Researcher: The target is a CBS domain-containing protein from the Terrabacteria group: MSEPQGTGVSQDASEHLDSAGTRIPTTAADIMSTPVFTVSRDTPVEEIAALLGRHRISALPVVEDPGHVLGLVSEYDVLAKPGRTAAEVMSPGVISVSVDTPISDIRALLVDQRLRRLPVLDTGRLAGIVSRRDIVALLTTEWVCGTCGEPARGMEAPETCPTCGGSGSFRLQEQPPGP

The starting design is a 72-residue minibinder: MKTEDFEKLYEKMMRVRGERLSDEDKAEIEEQYKKELEYRKANPEEAAKIEDEDFSGEAMLFLAKVLGRAAR

A model of the two together, with the target as the first chain:
């Protein structure tokens, strides 16, 4: 029995799975960076620099407590802004999102609003960070054609395989091949 | 970022942070800066992919080490 032409958006659970049953990223939780390291307002820039280098990360949230993000401090902030502490060099007033925030809204914030990074909260507690790099990673996502096995790149599975012309069955490649 | 913008960023960094660095640390930073500058000039398409608030991973790790030493 063939499905009628799809006009419904009522297939919520199936819209979150690829053809092999693997979960498709849809929210901040699915793409955010974890664990998240934080600093306090009084943390010296030298300690921040050490954390950024040690953990190979480019920014840290500055928090009063896990539910209260004061700002973000980046590599640039540490190196190029005058000041001795996180509070003095940070970018204050950051926009945070929730773990449930759709990726489309995150893309709009990072790309259209020219924000670089967004703290992600889970029930009011800091849970991770998303950045433009996470969006770029989605743009390079490979969907493996279930008919021919060839990959197609994009944020969404193509309707037809550009290689073989097959339709309907694509799997996410969960991890791209390493460098 | 354009190579000119990287040069300006370096100058700003040294103005902001250089006063706390020993002469030896400044020489090390300048040597690493010259290597990074040569890389960017030889590889402009790769250099353009480095965002304006991010340094290359090697340069950032080096700068973090030097700044950490200066704090001690």
């Amino acid at each position: 029995m063939s499905e009628p032409q799809g006009t419904g958006v009522s297939q919520d659970a199936s819209e979150h799975l690829d053809s092999a049953g693997t979960r498709i990223p849809t929210t901040a939780a699915d793409i955010m960076s974890t664990p998240v390291f934080t600093v306090s307002r009084d943390t010296p820039v030298e300690e921040i620099a050490a954390l950024l280098g040690r953990h190979r990360i480019s920014a840290l949230p500055v928090v009063e407590d896990p539910g209260h993000v004061l700002g973000l401090v980046s590599e640039y902030d540490v190196l190029a802004k005058p000041g001795r502490t996180a509070a003095e060099v940070m970018s204050p007033g950051v926009i945070s999102v929730s773990v449930d925030t759709p990726i489309s809204d995150i893309r709009a914030l990072l790309v259209d609003q020219r924000l670089r990074r967004l703290p992600v909260l889970d029930t009011g507690r800091l849970a991770g960070i998303v950045s433009r790099r996470d969006i770029v990673a989605l743009l390079t996502t490979e969907w493996v054609c279930g008919t021919c096995g060839e990959p197609a790149r994009g944020m969404e599975a193509p309707e037809t395989c550009p290689t073989c012309g097959g339709s309907g069955s694509f799997r996410l490649q969960e991890q791209p091949p390493g460098p | 970022m354009k190579t000119e913008d990287f040069e300006k960023l370096y100058e700003k960094m040294m103005r902001v942070r250089g006063e706390r660095l020993s002469d030896e640390d400044k020489a090390e930073i300048e040597e690493q800066y010259k290597k990074e500058l040569e890389y960017r000039k030889a590889n402009p398409e790769e250099a353009a992919k480095i965002e304006d608030e991010d340094f290359s991973g090697e340069a950032m790790l080096f700068l973090a080490k030097v700044l950490g030493r200066a704090a001690r």

What does the site look like?

Modeller: The target offers a largely nonpolar patch around A49, Y76, L79 and A80, with acidic E46 and E75 alongside and basic R116, R117 and R133 nearby. The binder meets it mainly through helices 1 and 4 and the loop after helix 3. Every structure and outcome here is a computed prediction, not a measurement. Each variant is built from and compared with the best design so far, the template.

Researcher: Binder L61, on helix 4, rests against target G53 and R56. Does the L61→Q variant hold on more tightly?

Modeller: Seemingly not; its predicted grip stays similar, so the template stands. Glutamine only grazes R56, which suggests the leucine's packing adds little.

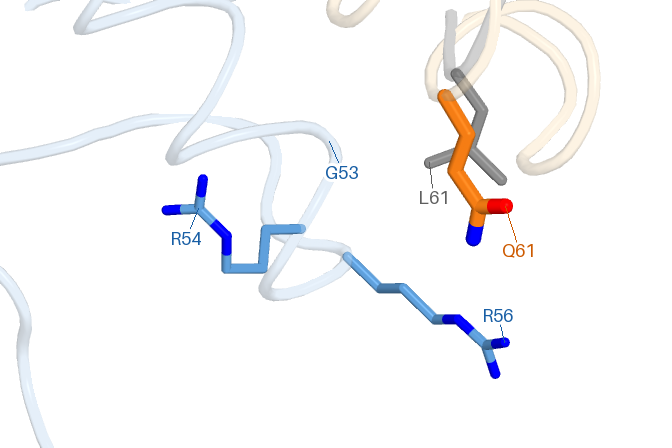
L61→Q beside target G53, R54 and R56, with the old side chain gray, the new one orange and target residues blue. Throughout, dashed lines are the polar contacts of just the one model drawn; only those that persist from model to model count as bonds in the text.

Researcher: On helix 1, R17 hydrogen-bonds to the target backbone at V78, K81 and G83 and lies against L79, while binder R20 sits near the like charge of target R84. Would R17→N/R20→K be an upgrade?

Modeller: No, a predicted downgrade. Neither new residue can be placed reliably. Asparagine is probably too short for arginine's backbone bonds, though this pair cannot separate the two effects.

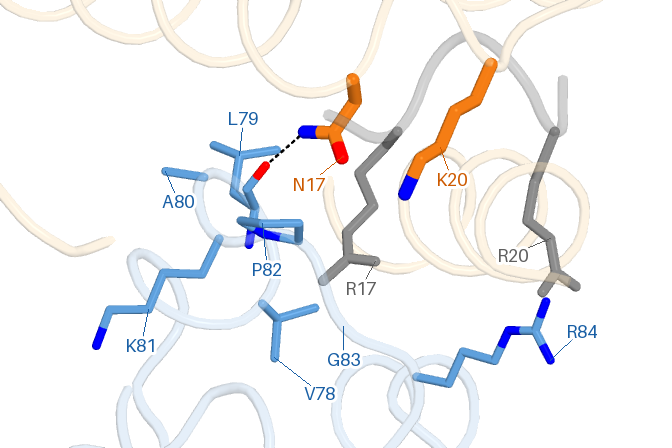
R17→N/R20→K with the target stretch from V78 to R84.

Researcher: Binder K12 hydrogen-bonds to target Y76 and touches A80, and binder L63 meets target L79. Can I order K12→R/L63→V without losing binding?

Modeller: Yes, binding is expected to hold steady, though the template stays. Arginine keeps touching A80 and bonds to its backbone instead of Y76, and valine still reaches L79. Binder F55 loses a backbone bond to target E75, at no apparent net cost.

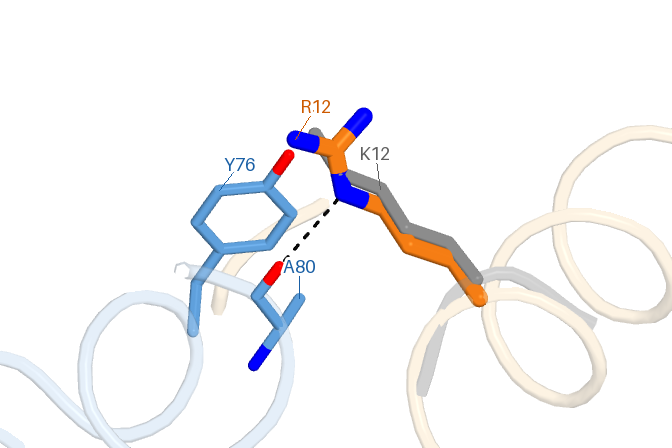
K12→R with target Y76 and A80.

Researcher: Would R17→K alone, replacing the arginine that bonds to the target backbone, be preferred over the template?

Modeller: No, the template is predicted to bind better. The lysine's placement is uncertain. Since it keeps the charge, I infer that arginine's branched, hydrogen-donating tip is what suits these backbone carbonyls.

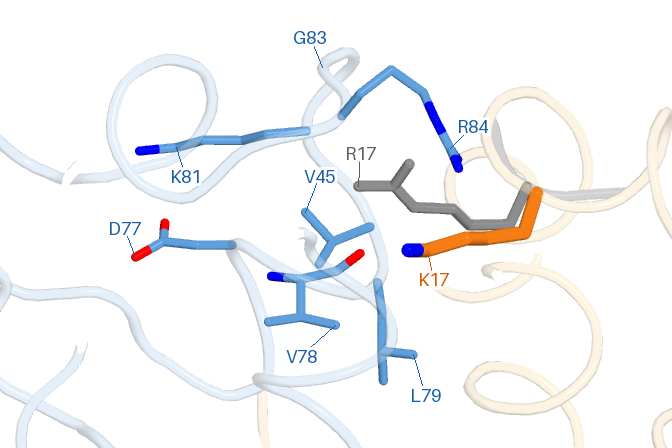
R17→K laid onto the template's pose, near target V78, L79, K81 and G83.

Researcher: V16, on helix 1, leans on target A80. Does V16→A bind better or worse?

Modeller: Worse; predicted binding drops. No dependable pose emerges, but alanine may be too small to fill the space against A80, itself a small residue.

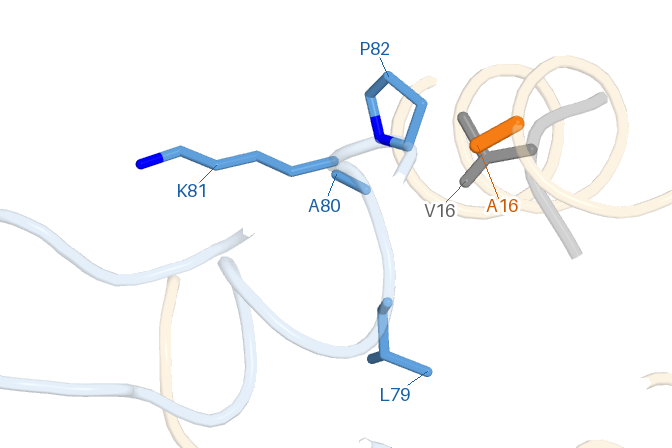
V16→A with target L79, A80, K81 and P82.

Researcher: Binder L61 contacts target G53 and R56, while binder A64 only skims target A49, A50 and G53. How does L61→H/A64→L affect the bound state?

Modeller: The modelled bound state is stabilised, and this becomes the template. Histidine keeps the G53 and R56 contacts, and leucine reaches target A49, E75 and L79. Binder D54 loses its salt bridge to target R133, and binder F55 lets go of E75 and L79. Fuller packing may outweigh those losses, but neither mutation can take the credit alone.

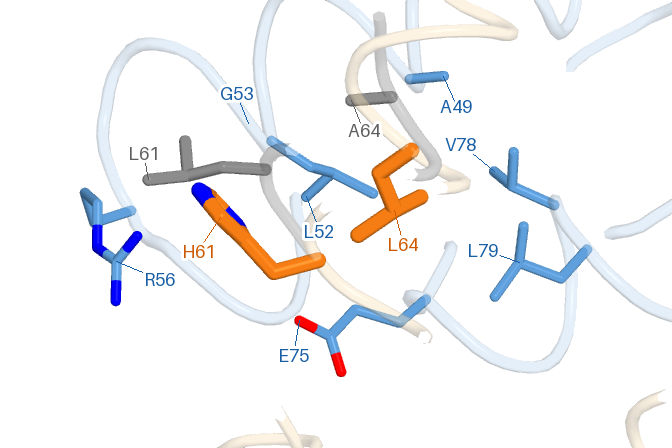
L61→H/A64→L among target A49, G53, R56, E75 and L79.

Researcher: Binder L9 sits against target Y76, and binder L63 against target L79. Does L9→H/L63→F hold on more tightly?

Modeller: Seemingly yes; the predicted grip tightens, and both mutations carry forward. Histidine only brushes Y76, phenylalanine stays on L79, and binder M13 gains contact with target A80. The larger ring may cover L79 better, although the two changes are not separated here.

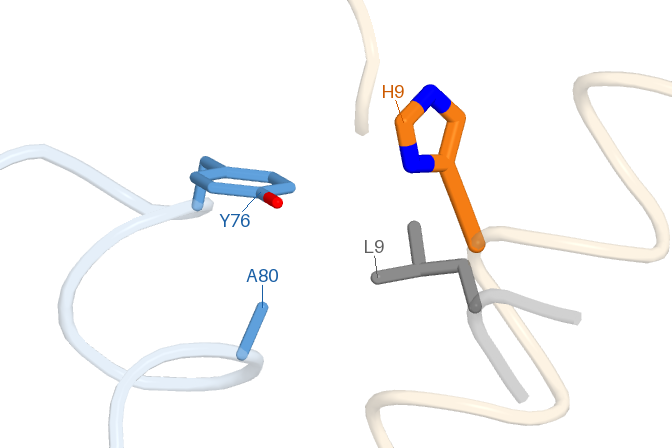
L9→H with target Y76 and A80.

Researcher: Binder R17 now touches target V45 as well as L79, and keeps its backbone bonds. Suppose someone swaps in R17→M. Is that an upgrade?

Modeller: No, a large predicted downgrade. Methionine has no well-defined placement. It is long enough to pack, but its side chain cannot donate hydrogen bonds, which again points to those bonds as important.

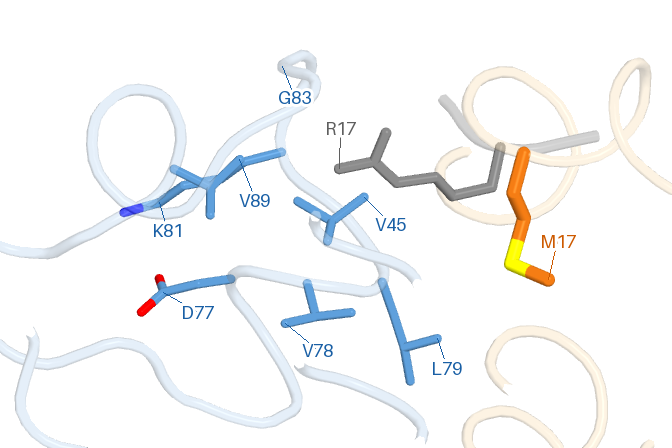
R17→M with target V45, V78, L79, K81 and G83.

Researcher: In the binder's loop, E53 lies against target R116 and forms a salt bridge with R132. Binder H61 now just grazes target E75. Can I safely order E53→N/H61→Y?

Modeller: No, binding is expected to drop. Asparagine scarcely reaches target R116 and R117, tyrosine settles against G53 and R56, and binder M13 leaves target A80. Removing a negative charge beside the target's arginines is a plausible cause, though tyrosine may contribute.

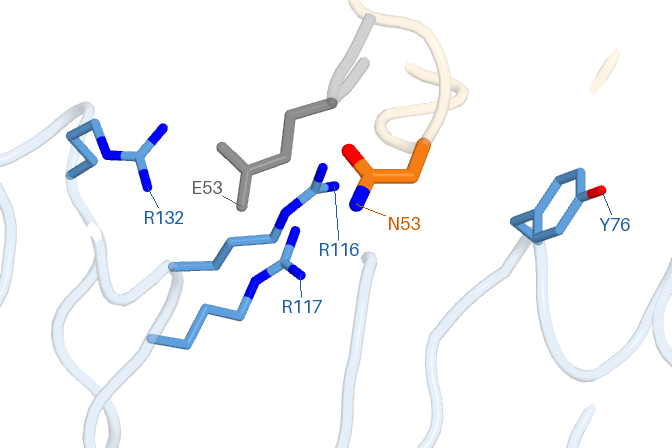
E53→N with target Y76, R116, R117 and R132.

Researcher: Binder S56, in the loop, has no consistent partner, while L67 on helix 4 rests on target E46 and A49. Would S56→V/L67→A be preferred?

Modeller: No, the template is predicted to bind far better. Valine grazes target E75, alanine hardly reaches E46, A49 and L79, and binder R17 loses target V45. I suspect the missing leucine bulk, without ruling out the loop change.

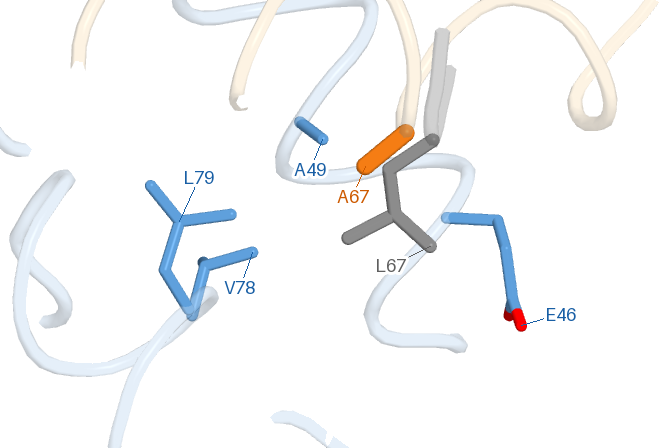
L67→A with target E46, A49, V78 and L79.

Researcher: Binder K12 lies on target A80, and binder H61 still skims target E75. Is K12→Y/H61→R better or worse?

Modeller: Worse; computed binding drops. Tyrosine keeps the A80 contact, while arginine finds no lasting partner. These contacts don't clearly explain the loss.

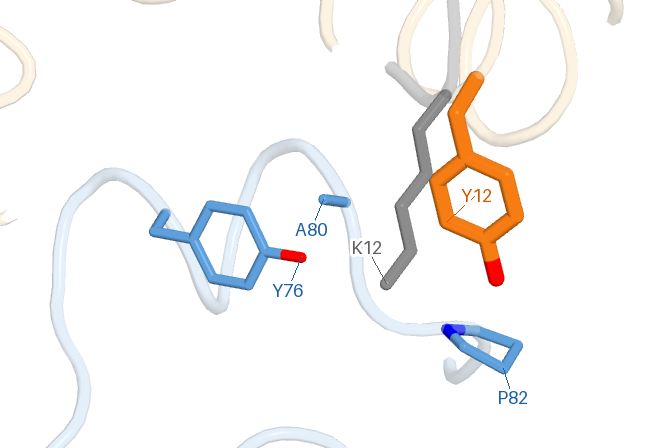
K12→Y with target Y76, A80 and P82.

Researcher: Binder L64 nestles among target A49, L52, E75, V78 and L79. How would you characterise the impact of L64→T?

Modeller: The bound state is predicted to be stabilised, making this the template. Threonine touches A49 and E75 and hydrogen-bonds to E75, which binder M60 now contacts too. A compact side chain with a hydroxyl seems to suit this partly acidic spot better than bulk alone.

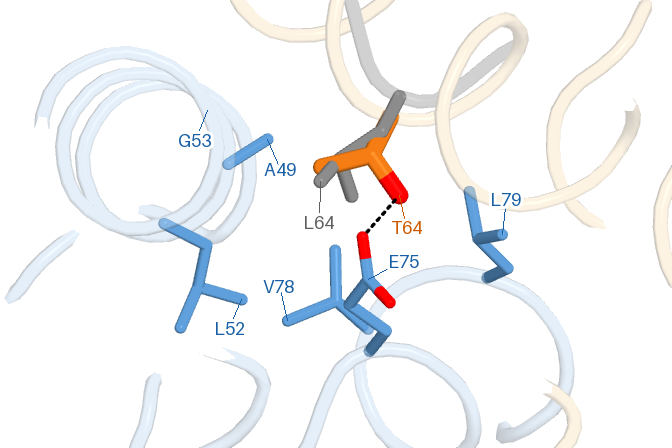
L64→T among target A49, L52, E75, V78 and L79.

Researcher: Binder R20 now forms a salt bridge with target E46, and D52 on helix 3 brushes target Y76. Does R20→Y/D52→I hold on more tightly?

Modeller: Seemingly not; the modelled grip is similar, and the template stays. Tyrosine lies against target V45 and E46, isoleucine meets Y76, and binder D54 gains a salt bridge with target R116. These gains may simply offset the lost bridge.

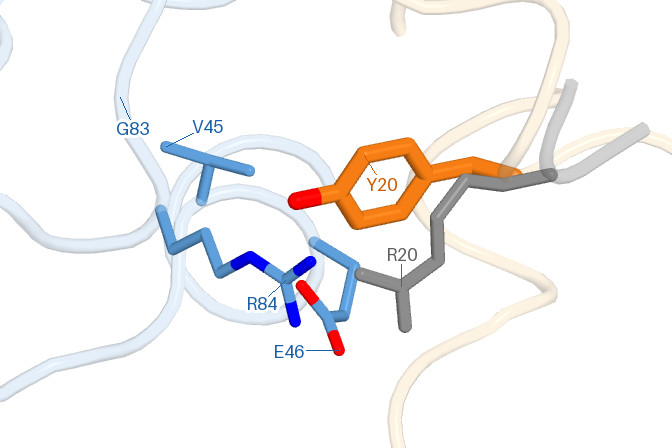
R20→Y with target V45, E46, G83 and R84.

Researcher: M60, on helix 4, contacts target E75 and L79. Would M60→F be an upgrade?

Modeller: No, more of a wash in the predictions, so it is not kept. The ring meets both residues only lightly, and binder R20 comes near the like-charged target R84. The position appears to tolerate looser packing.

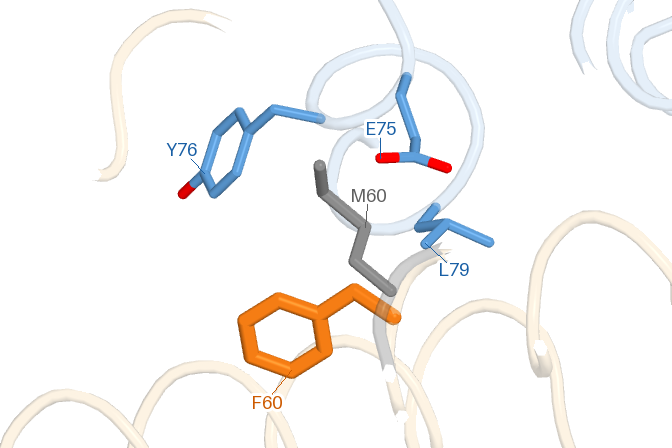
M60→F with target E75, Y76 and L79.

Researcher: In this template, binder H61 hydrogen-bonds to target E75. Can I order H61→Q without worry?

Modeller: No, predicted binding drops. Glutamine only grazes E75, binder E53 loses its packing and salt bridge with target R116, and binder R20 nears target R84. Glutamine may be harmless in place of leucine yet costly here because there is now a hydrogen bond to lose.

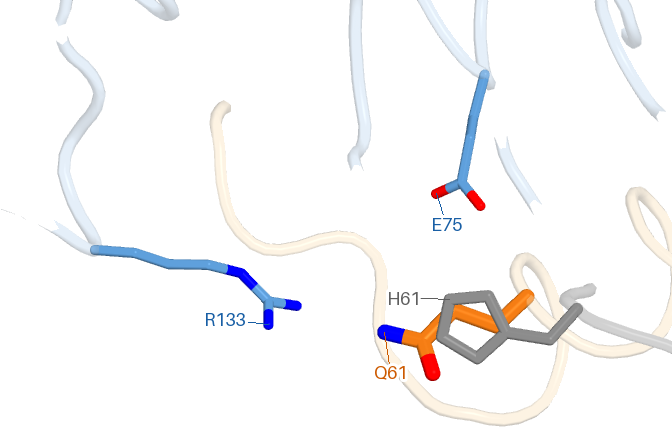
H61→Q with target E75 and R133.

Researcher: Binder F63 covers target L79, and binder G68 lies just within reach of target E46, A49 and A50. Would F63→W/G68→I be preferred over the template?

Modeller: No, the template's predicted binding is far better. Neither new side chain can be positioned with confidence. Both add bulk, so either might crowd helix 4 away from the target.

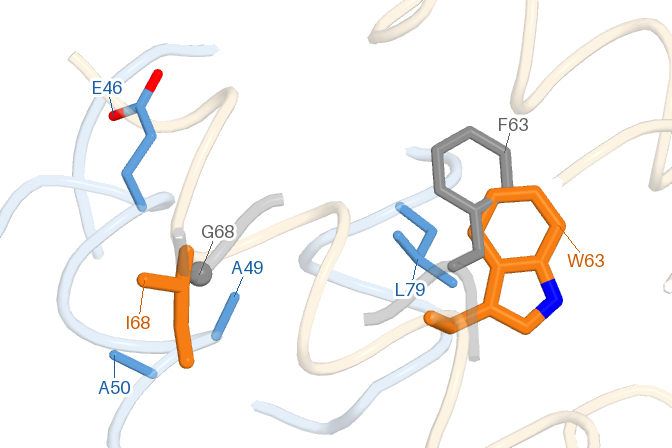
F63→W/G68→I laid onto the template's pose, near target E46, A49, A50 and L79.

Researcher: Binder H9 now rests against target Y76 and hydrogen-bonds to it. Does H9→L bind better or worse?

Modeller: Better; predicted binding improves, and the restored leucine enters the template. It lies against Y76 without the hydrogen bond. Binder R20, M60 and H61 gain packing with target E46, Y76 and R56 respectively, while binder M13 loses Y76 and A80. Nonpolar contact seems to suit this spot better, which hints that F63 drives the gain from L9→H/L63→F.

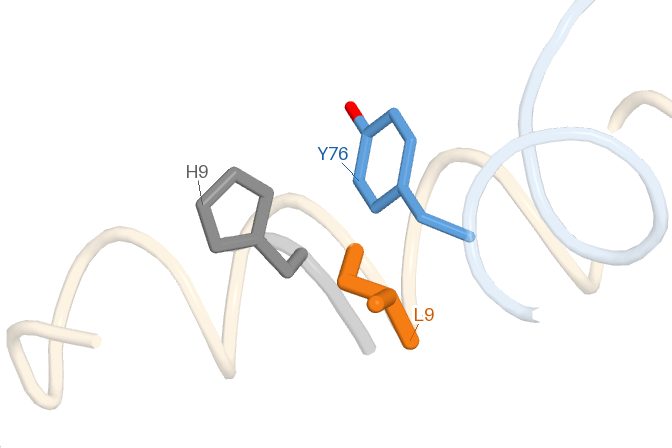
H9→L with target Y76.

Researcher: Which design is best overall?

Modeller: This last template, predicted to bind far better than the start, from which it differs by L61→H/L63→F/A64→T. Its modelled interface is confident, and its sequence is: MKTEDFEKLYEKMMRVRGERLSDEDKAEIEEQYKKELEYRKANPEEAAKIEDEDFSGEAMHFFTKVLGRAAR

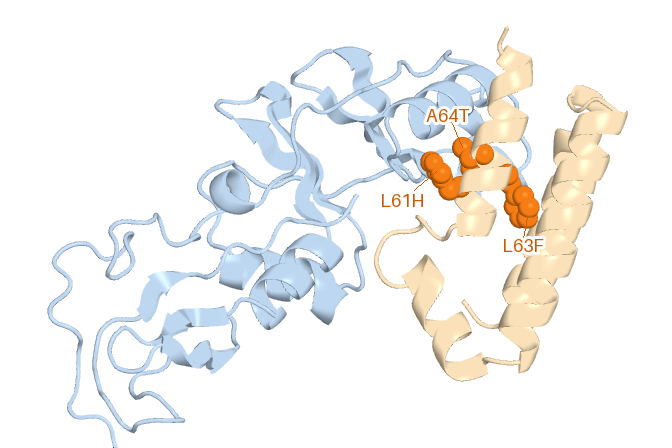
The whole final complex, with the target pale blue, the binder pale orange and side chains that differ from the start as orange spheres.

Researcher: So what does this target want from a binder?

Modeller: On binder helix 1, the predictions favor arginine at 17 to bond with the target backbone at V78, K81 and G83, valine at 16 against A80, and leucine at 9 against Y76. On helix 4, they favor histidine at 61 and threonine at 64, both polar residues beside target E75. In the final model the histidine makes the hydrogen bond, while the threonine fits against target A49, L52 and E75. Phenylalanine at 63 over target L79 and leucine at 67 over E46 and A49 also look favorable, though that evidence comes from paired mutations. Binder positions 20, 52 and 60 appear more tolerant.

The predictions argue against replacing binder R17, even with lysine, shrinking V16, or trading H61 for glutamine. Less certainly, they warn against shrinking L67, removing the charge at E53, or enlarging F63 and G68 together.